Q: The target is a PepSY domain-containing protein from Gammaproteobacteria: MLLLVGSAVGDQPWESLHGEVRRGEVVPLDTILDWLEAHYIGDVLEVEVEREDGYVEYEIKLLGPQGQVVEFEFDGHNGQLMAIEGVRINDMRR

The starting binder is a nanobody: QLQLVESGGGLVQPGGSLRLSCEASGFDVENHFMGWYRQAPGKQRELVAYIAVLGETNYADSVKGRFTISRDNAKNTVYLQMNSLRPEDTAIYYCAKLVIRGGRVKDAYWGKGTPVTVSS

Folding the sequences together gives this model.
């Protein structure tokens, strides 16, 4: 088995994630935070806004009730949840 | 250690069906975009299906209506149900954890692949 980290699939646009590429427009952070509060338990520790090639991404860290720090990665243009990183994430689901 | 193990490939007649499985360890499939790629001899690896964190699915036009991606989060396993198989579906099929940045696949973590042959 070969697991490779890198650009194996390249930097090809992934039109199915957005339908069409949208640049310059972002979902308000409050909309993302409201969604997150509705679906997960935890206190917001940190919000980072990243910009890459004209795309905006929100990275939000929550502190869970067991002391866990869980990071949520959202596409800033359509609000799609892209990944969740951390431990005991299921204990934070509403 | 992140690991993806594909299974379920084999030899099947045209019109037949196969179900591929991808068991993950080292991460939870429910928290990432997961996909299936395939690579036919002499061709580039191509994405055929993916499933998003919240469960939305998408398919390449060549397999739409015939293939279904799904997952079982309790078993930490991703599936590809392949129906109405054609000789052109012959390929090695790879499960992948996808890292999406800037509206595109930035990185992918691949399994070893499972071969599918559609013939005679």
């Amino acid at each position: 088995m070969l697991l490779l980290v890198g650009s194996a699939v390249g930097d090809q646009p992934w039109e199915s994630l957005h339908g069409e590429v949208r640049r310059g427009e972002v979902v308000p952070l409050d909309t993302i935070l409201d969604w997150l509060e509705a679906h997960y338990i935890g206190d917001v520790l940190e919000v980072e806004v990243e910009r890459e090639d004209g795309y905006v991404e929100y990275e939000i860290k929550l502190l869970g009730p067991q002391g866990q720090v869980v990071e949520f990665e959202f596409d800033g243009h359509n609000g799609q949840l892209m990944a969740i990183e951390g431990v005991r994430i299921n204990d934070m689901r509403r | 250690q992140l690991q993806l193990v594909e299974s379920g490939g084999g030899l099947v007649q045209p019109g037949g069906s196969l179900r591929l499985s991808c068991e993950a360890s080292g991460f939870d499939v429910e928290n990432h975009f997961m996909g299936w790629y395939r690579q036919a001899p002499g061709k580039q690896r191509e994405l055929v299906a993916y499933i998003a964190v919240l469960g939305e699915t998408n398919y390449a036009d060549s397999v739409k209506g015939r293939f279904t991606i799904s997952r079982d989060n309790a078993k930490n396993t991703v599936y590809l149900q392949m129906n109405s198989l054609r000789p052109e579906d012959t390929a090695i099929y790879y499960c992948a954890k996808l890292v999406i940045r800037g509206g595109r696949v930035k990185d992918a973590y691949w399994g070893k692949g499972t071969p599918v042959t559609v013939s005679s």

Where does it sit?

A: Numbering each chain sequentially, the nanobody's CDR1 and CDR2 cover the target's Leu81 to Ile84 stretch and helical Trp14 and Leu17. CDR3 reaches the target's acidic Glu50, Glu52 and Glu57. Every structure and effect on binding here is a prediction model's judgment, not a measurement.

Q: With that as the parent sequence, what do D28P, N31Y, H32Y and D107N do?

A: This variant is predicted to bind much more weakly. In CDR1, Tyr31 keeps the backbone hydrogen bond to target Ile84 but trades Arg93 for Asn90, which binder Glu30 releases. Tyr32 gains target Glu85, while Pro28 and Asn107 make little or no contact. These changes don't explain so large a loss.

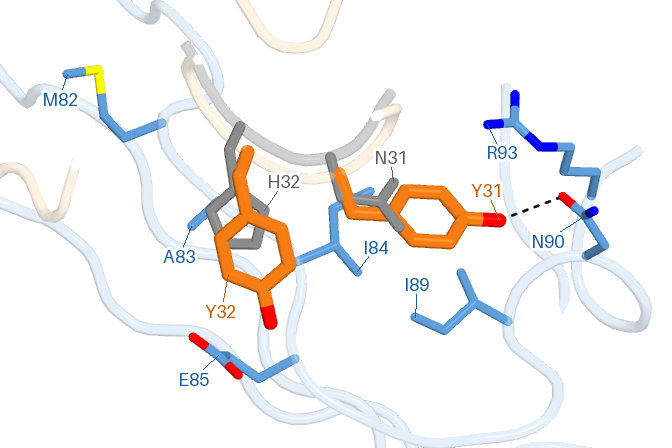
N31Y and H32Y near target Ile84, Glu85 and Arg93, with old side chains gray, new ones orange and target residues blue. Only one of the repeated predictions is pictured each time, with dashes for its possible hydrogen bonds; the text goes by what most predictions agree on, which may be fewer bonds.

Q: What about N31Y with F33P?

A: The modelled interface deteriorates. Binder Phe33 lies against target Leu17, Gln80 and Met82, whereas proline reaches only Met82. Tyr31 again loses target Arg93, and the pose shifts. Either loss could contribute.

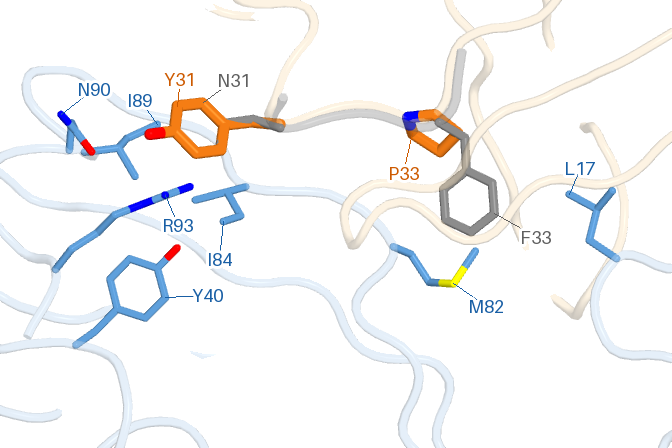
N31Y and F33P near target Leu17, Met82 and Ile84.

Q: And N31E with R101H?

A: Binding is far less likely, by the model, which cannot place this variant reliably. Arg101 in CDR3 forms salt bridges with target Glu50, Glu52 and Glu57, and a shorter, mostly neutral histidine probably cannot replace them.

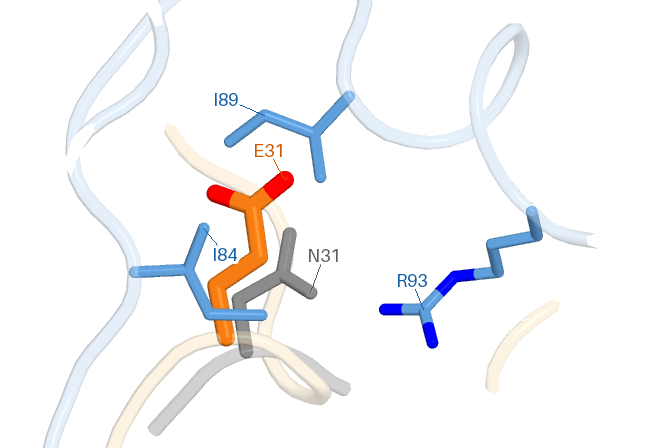
N31E near target Ile84, Ile89 and Arg93.

Q: How do F33L and I100L fare?

A: They are computed to be strongly unfavorable. Both leucines contact target Trp14 and Met82 but let go of Leu17, and Leu33 also loses target Gln80. Shape may matter here as well as hydrophobicity.

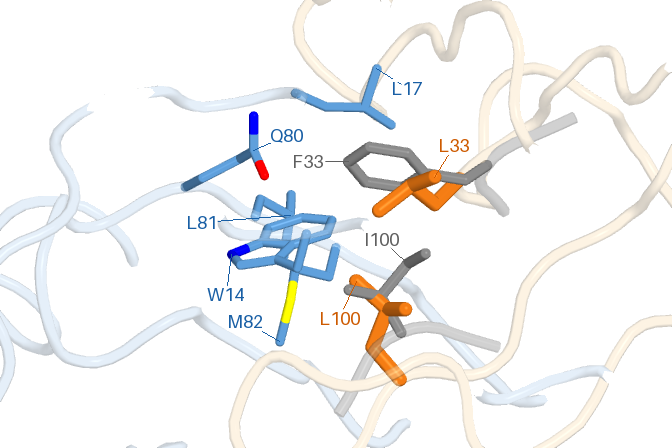
F33L and I100L near target Trp14, Leu17 and Met82.

Q: What happens with H32F, F33P, I100M and G103D?

A: Predicted binding is weaker. In a different pose, Phe32 rests on target Ala83 and Glu85, but Pro33 and Met100 lose Leu17 and only graze Met82. Asp103 finds no lasting partner. Thinner hydrophobic packing is a plausible cause.

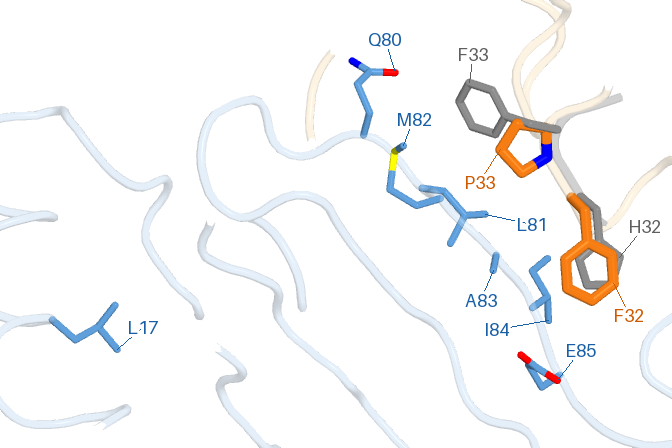
H32F and F33P near target Met82, Ala83 and Glu85.

Q: And F33W, L54F, R104S and K106L?

A: The model finds this variant much less likely to bind and gives no dependable pose. The mutations remove CDR3 charges that pair with target Asp11, Asp53 and Glu52. They also add bulk beside target Leu81 and Met82, which might crowd the site.

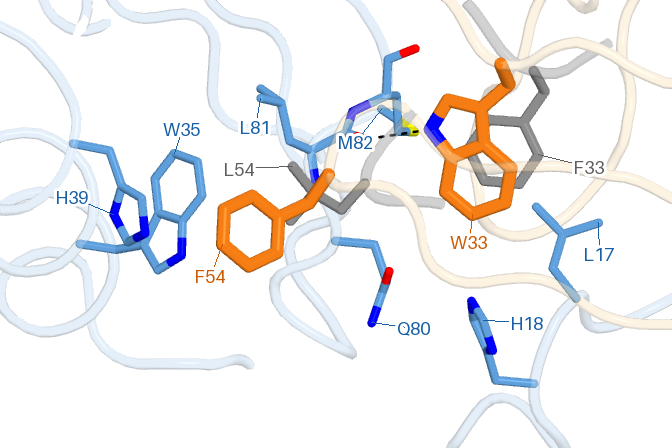
F33W and L54F near target Trp35, Leu81 and Met82.

Q: What do V105I and D107N do?

A: Predicted binding is essentially unchanged, so the parent sequence stays. These CDR3 positions lose contact with target Val9, Gly6 and Ser7, while binder Ala60 gains target Trp14. The lost contacts may be minor, or offset by the gain.

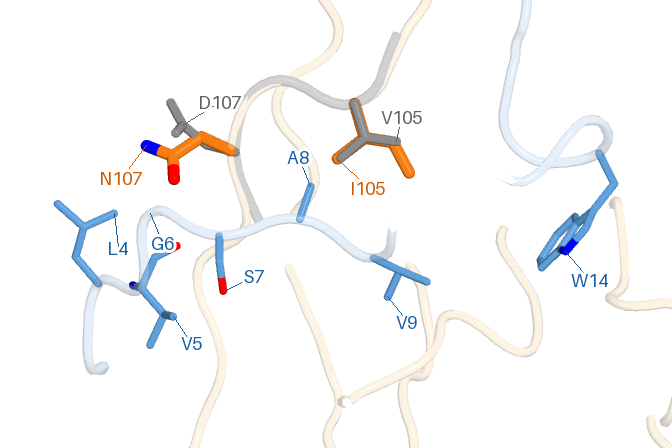
V105I and D107N near target Gly6, Ser7 and Val9.

Q: How about L54W, L98I, G102N and R104N?

A: The set is computed to be very unfavorable, and its placement is uncertain. It replaces Leu54, which nestles against target Trp35 and Leu81, and Arg104, which pairs with target Asp11 and Asp53. No single mutation can be blamed.

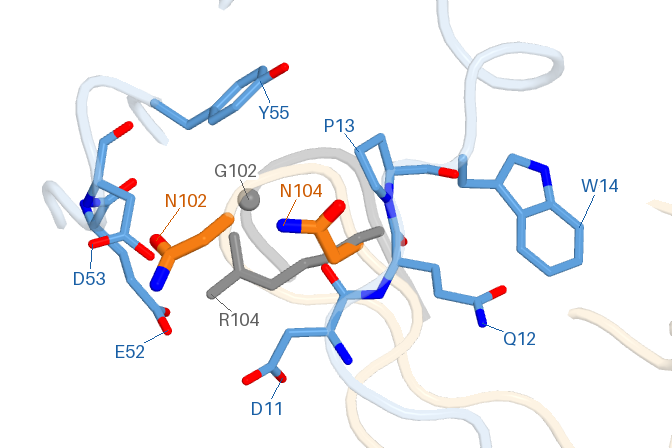
R104N and G102N, overlaid on the parent's pose, near target Asp11, Asp53 and Tyr55.

Q: And E30W with D107S?

A: This pair is predicted to bind more weakly. Binder Glu30 hydrogen-bonds to target Asn90 and forms a salt bridge with Arg93, whereas tryptophan only brushes Arg93. Ser107 has no stable contact, and the pose shifts. Losing the charge pair probably matters.

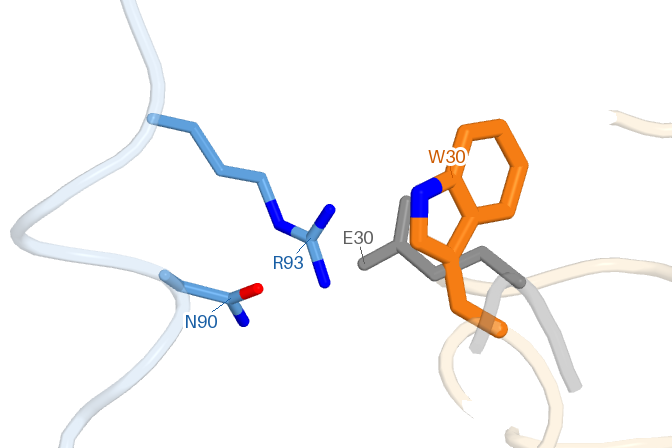
E30W near target Asn90 and Arg93.

Q: What about G102Y with D107N?

A: The modelled interface improves, and this variant becomes the parent sequence. Where Gly102 hardly reaches the target, tyrosine lies across its Glu50, Glu52, Tyr55 and Glu57 and adds a backbone hydrogen bond to Glu57. Asn107 stays peripheral, so the ring filling unused surface is the likelier cause, though it isn't tested alone.

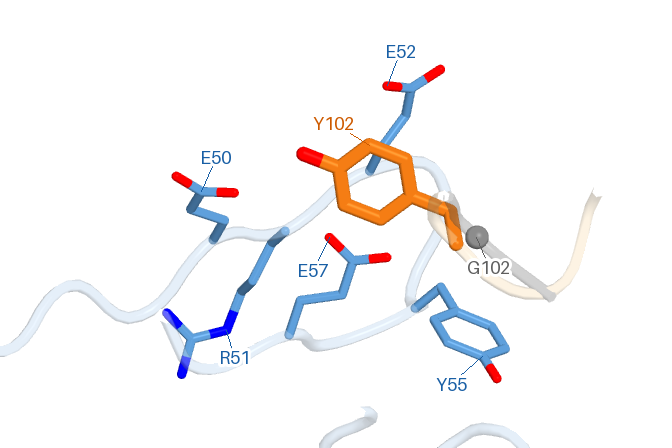
G102Y near target Glu50, Glu52, Tyr55 and Glu57.

Q: From there, what do R101F and R104S do?

A: Predicted binding becomes much weaker. Phe101 finds packing around target Tyr55 and Met82, but the arginines' salt bridges to target Glu50, Glu57 and Asp11 vanish. The pose shifts, and binder Tyr102 leaves Glu57. Packing apparently cannot replace positive charge on this acidic surface.

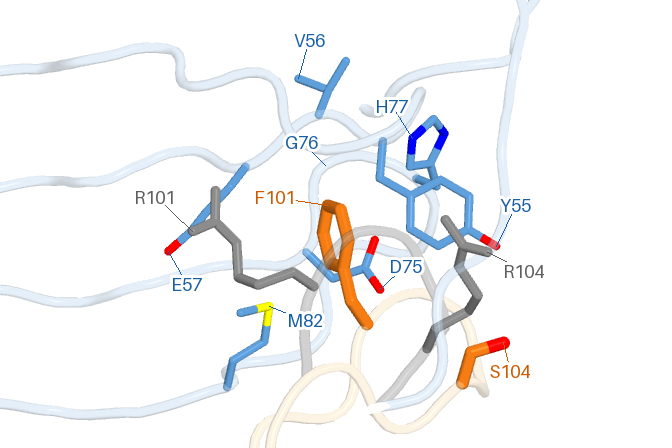
R101F and R104S near target Tyr55, Glu57 and Met82, with the parent overlaid on the new pose.

Q: And N31D, Y50T, Y102D and Y109E?

A: Together they are computed to be unfavorable. Asp31 gains a salt bridge to target Arg93, but Thr50 loses target Trp14, Leu17 and His18, and Glu109 loses target Leu4. Asp102 keeps only target Tyr55 and may be repelled by the nearby glutamates.

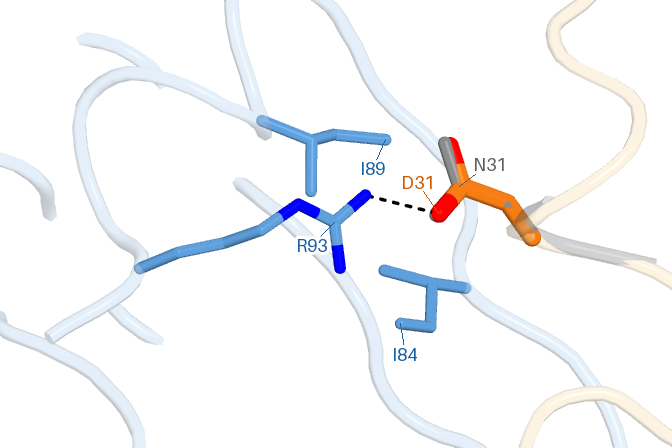
N31D near target Ile84 and Arg93.

Q: How do Y50L, A52V, Y102F and V105P fare?

A: This variant is predicted to bind more tightly and becomes the parent sequence. Phe102 keeps tyrosine's contacts and adds target Arg51, so the hydroxyl seems dispensable. Leu50 gives up target Leu17 and His18 but, like Pro105, stays on Trp14, while Val52 still only skims target Gln80. The pose shifts, and binder Gly103 gains a backbone hydrogen bond to Trp14. Proline may steady the loop, but the credit belongs to the set.

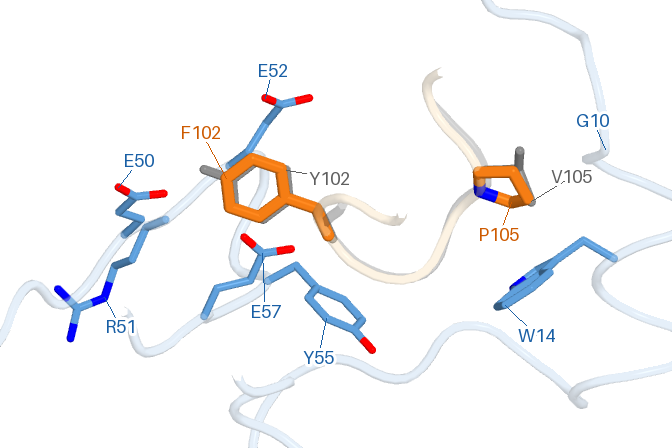
Y102F and V105P near target Trp14, Arg51 and Tyr55.

Q: What happens with F33I, Y59Q, F102N and P105N?

A: The modelled interface deteriorates sharply. Asn102 hydrogen-bonds to target Glu52 but loses most of the ring's packing. Asn105 moves from target Trp14 to Pro13, and binder Gly103 loses its bond to Trp14. Ile33 drops target Gln80, and Gln59 remains marginal. A looser CDR3 fit could explain the decline.

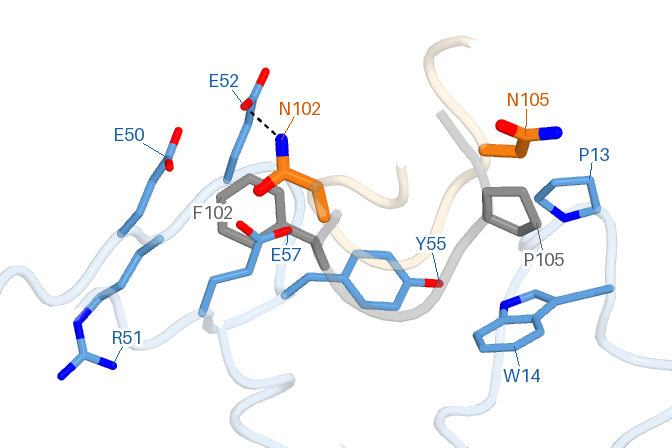
F102N and P105N near target Pro13, Trp14 and Glu52.

Q: And H32F with L50Y?

A: By the model, binding is less likely. Phe32 settles against target Ala83 and Glu85, and the restored Tyr50 adds packing and a hydrogen bond to target Leu17. The pose shifts, but these added contacts don't explain the result.

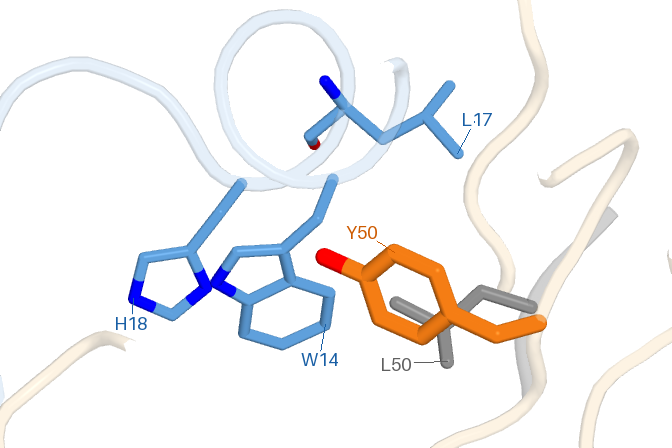
L50Y near target Trp14, Leu17 and His18.

Q: What about F33N, V53F, R101Y and G103V?

A: Much weaker binding is predicted, with no trustworthy pose. The mutations alter Phe33 and Val53, both on target Met82, remove Arg101's charge, and enlarge the glycine bonded to target Trp14. Any of these could be responsible.

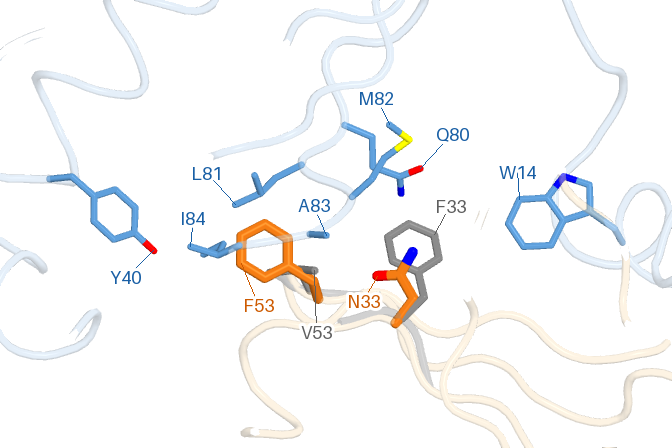
F33N and V53F, overlaid on the parent's pose, near target Gln80, Leu81 and Met82.

Q: And E30N, N31W, G103I and N107I?

A: These are computed to be strongly unfavorable. Trp31 spreads over target Ile89, Asn90 and Arg93, Ile103 adds target Val21 and Tyr55, and Ile107 stays peripheral. However, the pose shifts and CDR1 loses both its salt bridge and its hydrogen bond to Arg93, which may outweigh the extra packing.

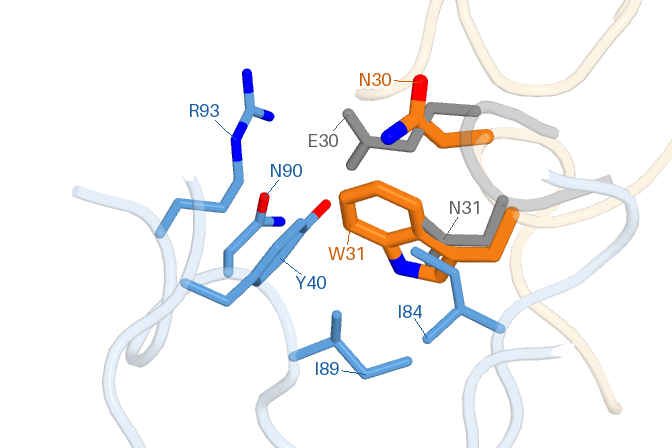
N31W and E30N near target Ile89, Asn90 and Arg93.

Q: Which design comes out best overall?

A: The predictions favor the one carrying Y50L, A52V, G102F, V105P and D107N, whose interface is modelled with confidence: QLQLVESGGGLVQPGGSLRLSCEASGFDVENHFMGWYRQAPGKQRELVALIVVLGETNYADSVKGRFTISRDNAKNTVYLQMNSLRPEDTAIYYCAKLVIRFGRPKNAYWGKGTPVTVSS

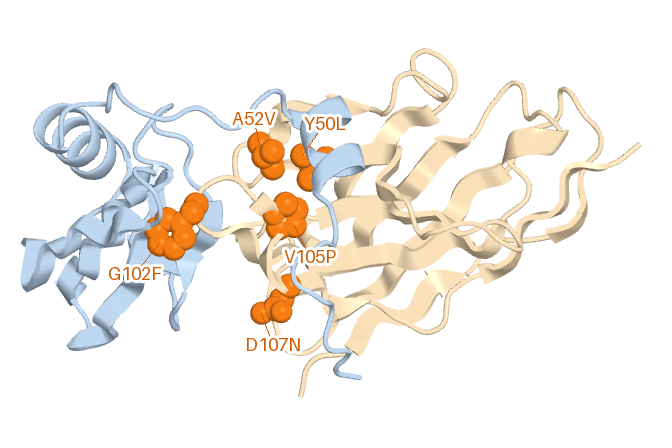
The final complex, with the target pale blue, the binder pale orange and side chains that differ from the start as orange spheres.

Q: So what does this target want from a binder?

A: At the target's acidic strands, the predictions favor a positive Arg101 beside an aromatic residue at binder position 102. Around target Trp14 and Met82, they favor closely fitting hydrophobic side chains from binder Phe33, Leu50, Val53, Ile100 and Pro105, with Gly103 bonding through its backbone and Leu54 reaching target Trp35. In CDR1, they favor acidic Glu30 and small, polar Asn31 facing target Arg93, alongside the backbone bond to target Ile84.

They disfavor variants that replace binder Phe33, remove Arg101 or Arg104, put a small polar residue at 102, or add bulky rings at 30 to 32. Because the mutations come in groups, these preferences are inferences, and more contact alone does not mean tighter predicted binding.